Fitting a helical minibinder to an actinomycete transcriptional regulator

The site on this transcriptional regulatory family protein from Actinomycetes posed a problem of mixed chemistry. Aromatic and aliphatic side chains lay among threonines and charges of both signs, so a binder had to cover greasy surface without stranding the polar groups beside it.

Target sequence: MIRDGREVHLTPTEWSMLAVLVRNRGKLVGQKELLHEVWGPAYSSETHYLRVYLAQLRRKLEIDPAHPKHLLTEAGMGYRFQE

Starting binder: MSEYRRRAEEIEARLNELEAEIKSLIKRMRDGSGSYRYTMAEYKEKTNEYFESLDRLHELVVESGDPYIRFMARDYARRMYDLQEELDEVAERQ

Co-folded model of the target and the binder:
């Protein structure tokens, strides 16, 4: 989410992850599904990539990254974009 | 041939430089040195470069299928997560 009209630069992988979540807005995207969609089928157990990139996206897009309103974690299950 | 590994190691060298710079920026924010606003802007710029370098490393993993390069990419993603946690601790103290 771009706030205050500021231009926000996202890397290709950051865009890919965001696009998957936004495409499925309001719905849970599982960890394995998100890894496969963003990094491909060879990536099945690298769940720390999800945490790293989500933290980066939150810092770039959320008003308060520590208390995200849009880029949500569903503990133990996956991630969800909330409008 | 290990051309992929040579290229991955060049990216690793850049990641090491960026990691050192990012650590220094977090320390400046922790210690209150200089402008927090400008230091945070530098942090965001350097982390952008770090993630761009991780993207290039990911490209090499896909092209090569090389488990050494895959482990390298995992390691540097974990290192960045640790730096993100360090910054979160600084922000919580504010």

Structures and binding effects alike were computed, not measured, and may be mistaken. The binder met the target with its second and third helices, and each new design was made from, and compared with, the best design so far.

The first design combined Y43L, E52K and L54E. In the binder, Y43 had grazed target R59, E52 had rested on target T11, and L54 had brushed target Y53. It was predicted to bind far more weakly, and no reliable pose emerged. A charge beside the target's aromatic ring may have been costly, but the three effects could not be separated.

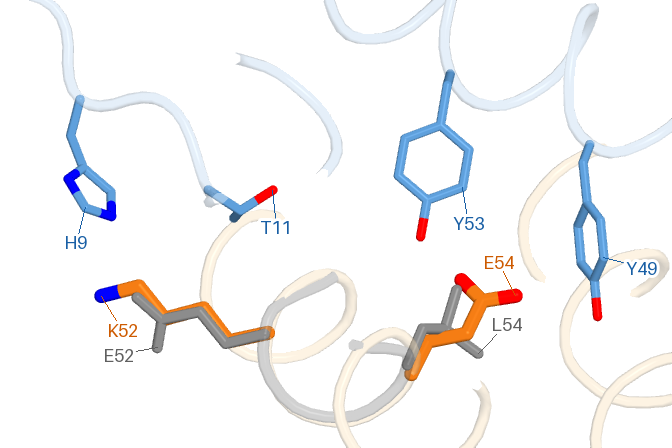
E52K and L54E overlaid on the earlier pose near target H9, T11, Y49 and Y53, with old side chains gray, new ones orange and target residues blue. In every panel, a dashed line is a polar contact in that particular model; the text counts only contacts that most of the models share.

Q84Y replaced a glutamine that packed against target V52 and hydrogen-bonded to its backbone. Predicted binding weakened. The tyrosine reached target V52, A55, Q56 and R59 and bonded to Q56, but the backbone bond vanished, as did the bond from binder T47 to Q56. The extra surface apparently did not repay those losses.

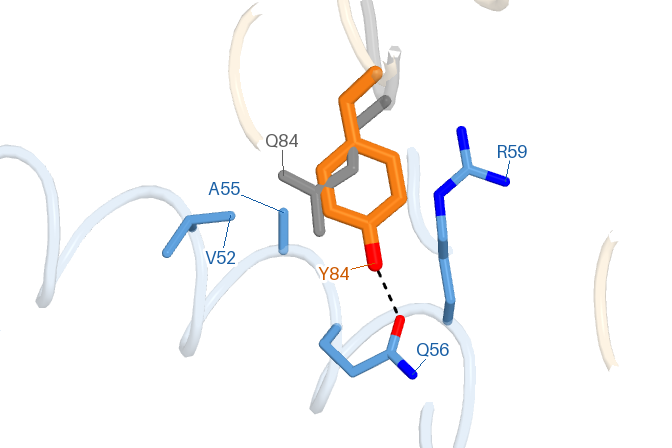
Q84Y with target V52, A55, Q56 and R59.

T47L removed the hydroxyl that bonded to target Q56. This design was predicted to bind more weakly and had no dependable pose. Leucine was probably too bulky or too greasy beside that amide.

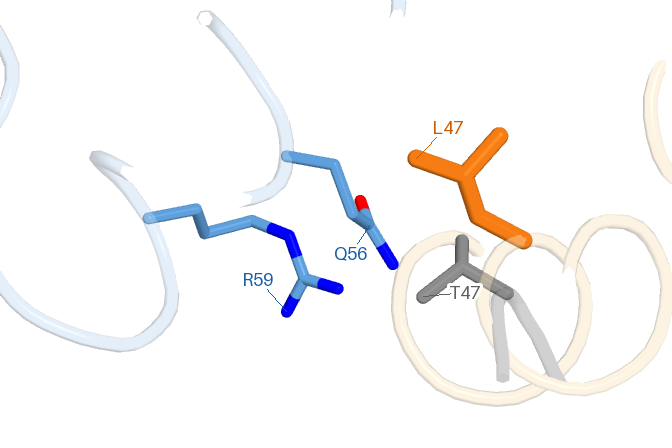
T47L with target Q56 and R59.

H58L changed a histidine that lay against target W39 and Y43 and hydrogen-bonded to the latter. The prediction was for tighter binding, and the replacement was kept. Leucine touched both rings and added target Y49, while binder L54 settled on target Y53. This aromatic cluster seemed to value a nonpolar partner above a hydrogen bond.

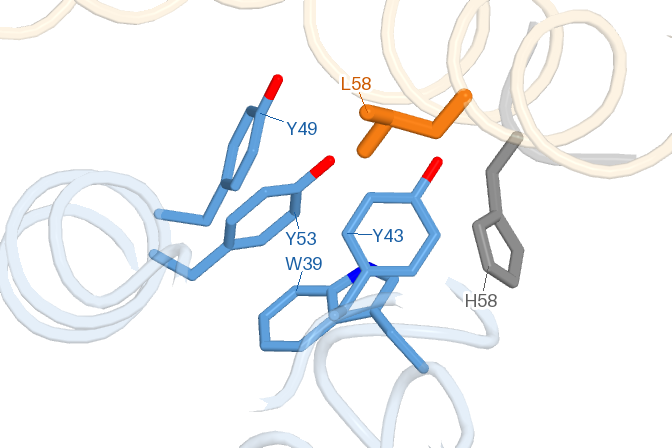
H58L with target W39, Y43, Y49 and Y53.

N48D put a charge on an asparagine that had hydrogen-bonded to target K60. It was predicted to bind more tightly and was carried forward. The aspartate formed a salt bridge with K60 and a hydrogen bond to target H9, which presumably outweighed repulsion from nearby target E14.

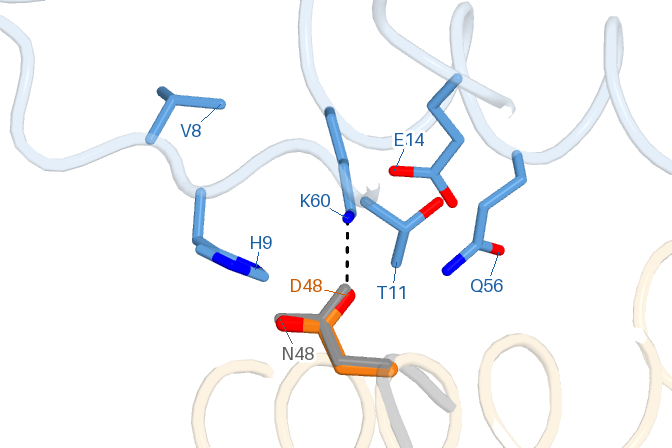
N48D with target H9, E14, Q56 and K60.

Y43F, Y81F and L87H came together. Binder Y43 had skimmed target R59, binder L87 had packed on it, and binder Y81 had covered target R51 and V52. Much weaker binding was predicted. Both phenylalanines kept the old contacts and the histidine bonded to R59, although binder T47 and D48 lost their bonds to target Q56 and H9. These modest shifts did not explain so large a drop.

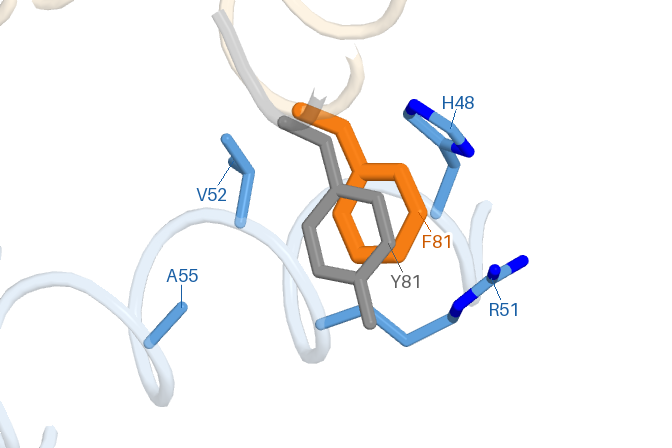
Y81F with target H48, R51, V52 and A55.

R74Q replaced an arginine that formed a salt bridge with target E46, packed on target H48 and bonded through its backbone to target Y49. The design was predicted to bind far more weakly. Of those contacts, glutamine retained only the packing on H48, suggesting that this version of the interface depended on the two polar links.

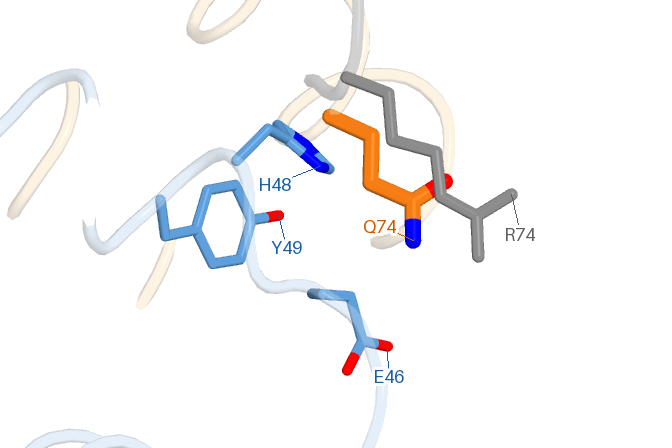
R74Q with target E46, H48 and Y49.

The next design carried D48E, F51L and L54M. Binder D48 had engaged target H9 and K60, binder F51 had spanned target V52, Y53 and Q56, and binder L54 had leaned on Y53. Predicted binding fell sharply. The glutamate and leucine kept those partners, but the methionine moved to target Y49 and binder T47 lost its bond to Q56. Poorer coverage of Y53 was one possible cause, though no replacement could be singled out.

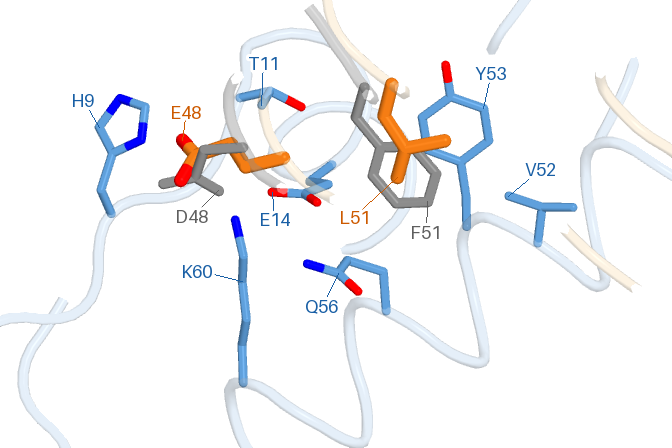
F51L and D48E with target H9, V52, Y53, Q56 and K60.

F51M alone exchanged the ring lying across target V52, Y53 and Q56 for a flexible chain. The result was predicted to bind more weakly. Methionine touched the same three residues, so any advantage of the ring in this setting probably lay in shape or rigidity.

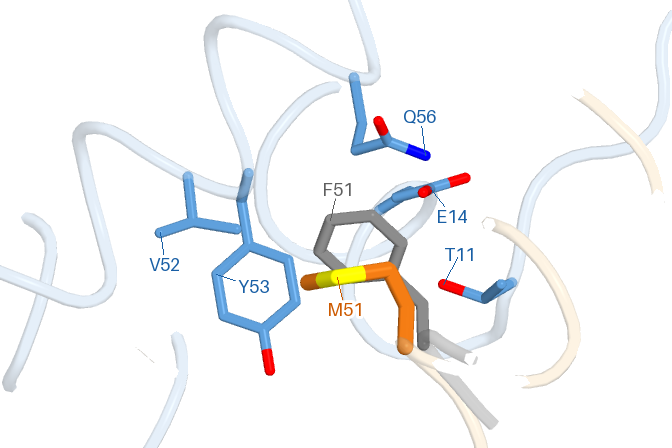
F51M with target V52, Y53 and Q56.

T47Y, D55L and R74Y altered three polar binder positions: T47 had bonded to target Q56, D55 to target T13 and Y53, and R74 to target E46 and Y49. Binding was predicted to be far weaker, with no trustworthy pose. Losing several polar anchors while adding bulk was the likely trouble.

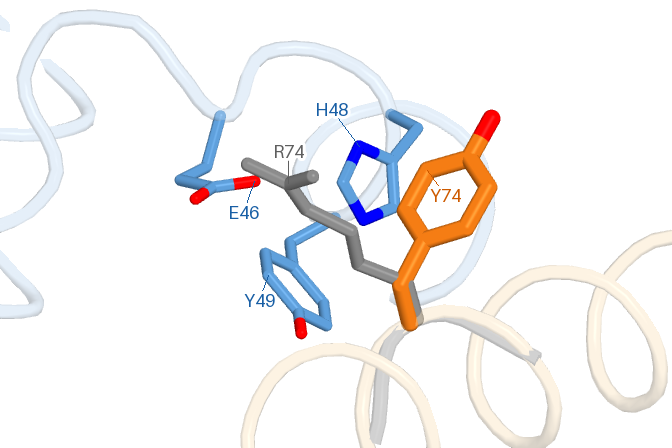
R74Y overlaid on the earlier pose, with target E46, H48 and Y49.

T47S, V62K and Y81A followed. The threonine had bonded to target Q56, the valine had packed on target Y43, and the tyrosine on target R51 and V52. This design was predicted to bind more tightly, and all three were kept. Serine preserved the Q56 bond, lysine only grazed target V38, and alanine still touched V52. Binder D48 traded target H9 for Q56, while binder D55 gained bonds to target T11 and the T13 backbone. The smaller side chains may have let the helices seat better, but the credit belonged to the set.

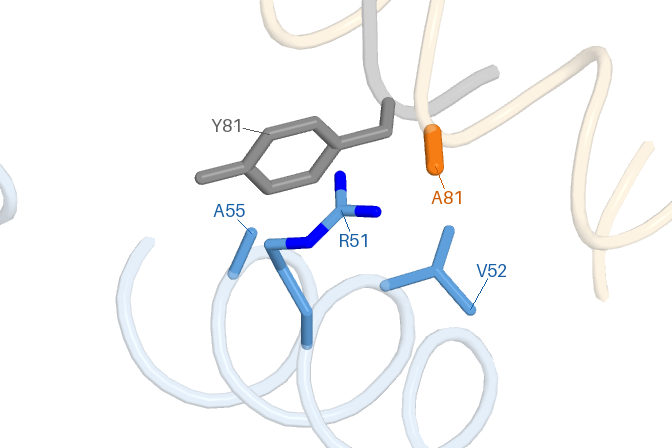
Y81A with target R51, V52 and A55.

F51M was tried in this new background, where the phenylalanine still covered target V52, Y53 and Q56. Predicted binding was essentially unchanged. Methionine held the same partners; binder S47 and D48 lost their bonds to Q56, while binder R70 and Q84 gained packing on target A42 and A55. The cost of losing the ring seemed to depend on its surroundings.

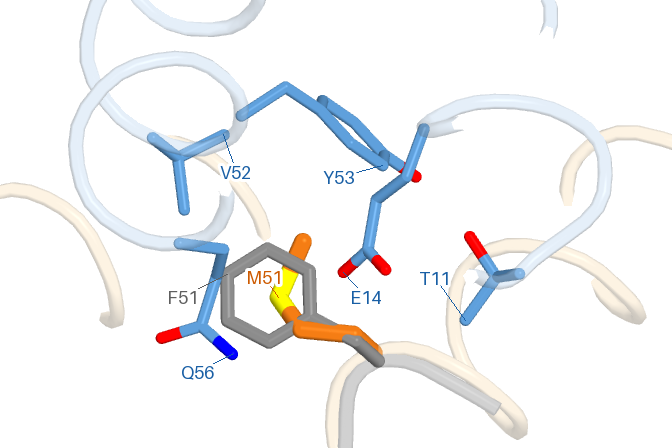
F51M with target T11, V52, Y53 and Q56.

D55M replaced an aspartate that hydrogen-bonded to target T11, T13 and Y53 and to the T13 backbone. The design was predicted to bind much more weakly and found no convincing pose. A thioether could hardly stand in for a carboxylate among three hydroxyls and a backbone amide.

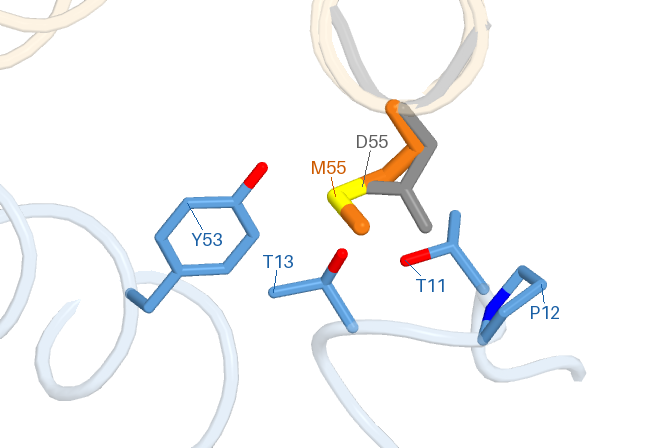
D55M overlaid on the earlier pose, with target T11, P12, T13 and Y53.

K44E, S53Y and R74Q were then combined. Binder K44 had lain against target R59, and binder S53 had no stable contact. Binder R74 had packed on target E46 and H48, with backbone bonds to target H48 and Y49. Tighter binding was predicted, and this became the best design so far. The glutamate formed a salt bridge with R59, plausibly an improvement on two adjacent positive charges, while the tyrosine made no lasting contact. The glutamine kept the H48 packing and, this time, the Y49 bond. The arginine had already lost its salt bridge, which may explain why R74Q was now tolerated, though its own effect was not isolated.

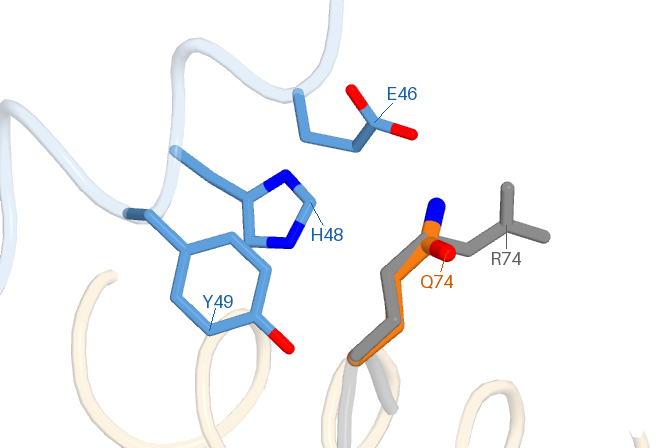
R74Q with target E46, H48 and Y49.

Another design joined F51V, R70L and Q74Y. Binder F51 had covered target V52, Y53 and Q56, and binder Q74 had contacted target H48 and Y49. Binder R70 had bonded to the target A42 backbone, packed on target Y43 and paired with target E46. Predicted binding was far weaker, and the pose became uncertain. Shrinking the central hydrophobe and removing the loop's charged partner could both have contributed.

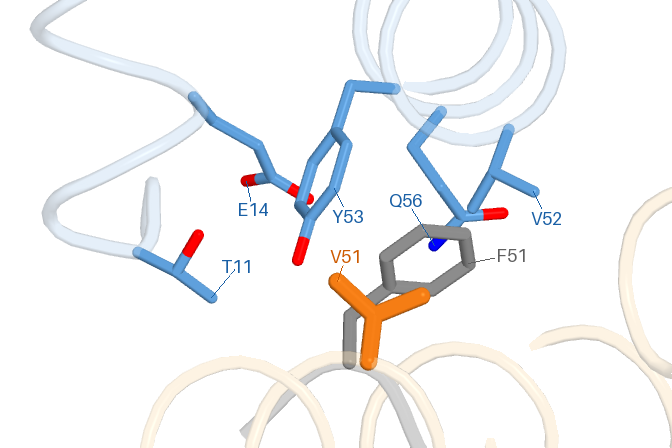
F51V with target V52, Y53 and Q56.

R78K changed an arginine that rested on target H48. It was predicted to bind about as tightly and was not adopted. Lysine made the same contact, suggesting that the guanidinium was dispensable.

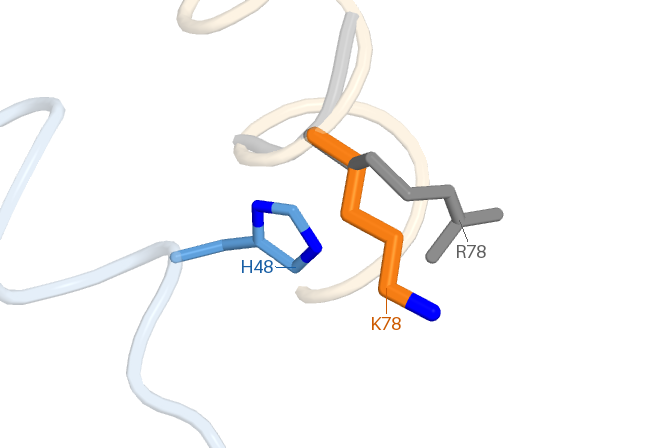
R78K with target H48.

The best design overall carried K44E, T47S, N48D, S53Y, H58L, V62K, R74Q and Y81A. It was predicted to bind far more tightly than the starting binder, with a confidently modelled interface.

Final binder: MSEYRRRAEEIEARLNELEAEIKSLIKRMRDGSGSYRYTMAEYEEKSDEYFEYLDRLLELVKESGDPYIRFMAQDYARRMADLQEELDEVAERQ

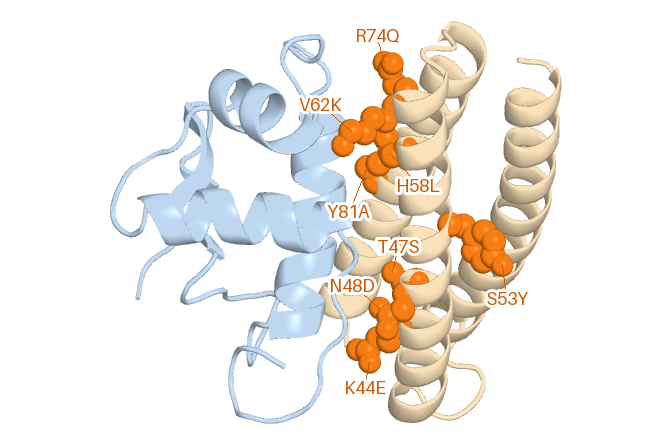
The final complex, with the target pale blue, the binder pale orange and side chains that differ from the start as orange spheres.

The predictions favored a nonpolar core on the binder: phenylalanine at 51 over target V52 and Y53, with methionine sometimes tolerated, and leucine at 58 among the target's aromatic rings. Around it they favored aspartate at binder 55 for the target's hydroxyls, a small hydroxyl residue at binder 47 beside target Q56, and glutamine at binder 84 for the target V52 backbone. Acids at binder 48 and, less certainly, 44 suited the basic patch of target R59 and K60. Binder L54 on target Y53 and binder R70 opposite target E46 also remained, though neither was tested alone. Binder 81 could be small, 78 accepted lysine, and 74 accepted glutamine only in one setting. The changes to avoid, by these predictions, were greasy side chains at binder 47 or 55 and an aromatic ring at 84.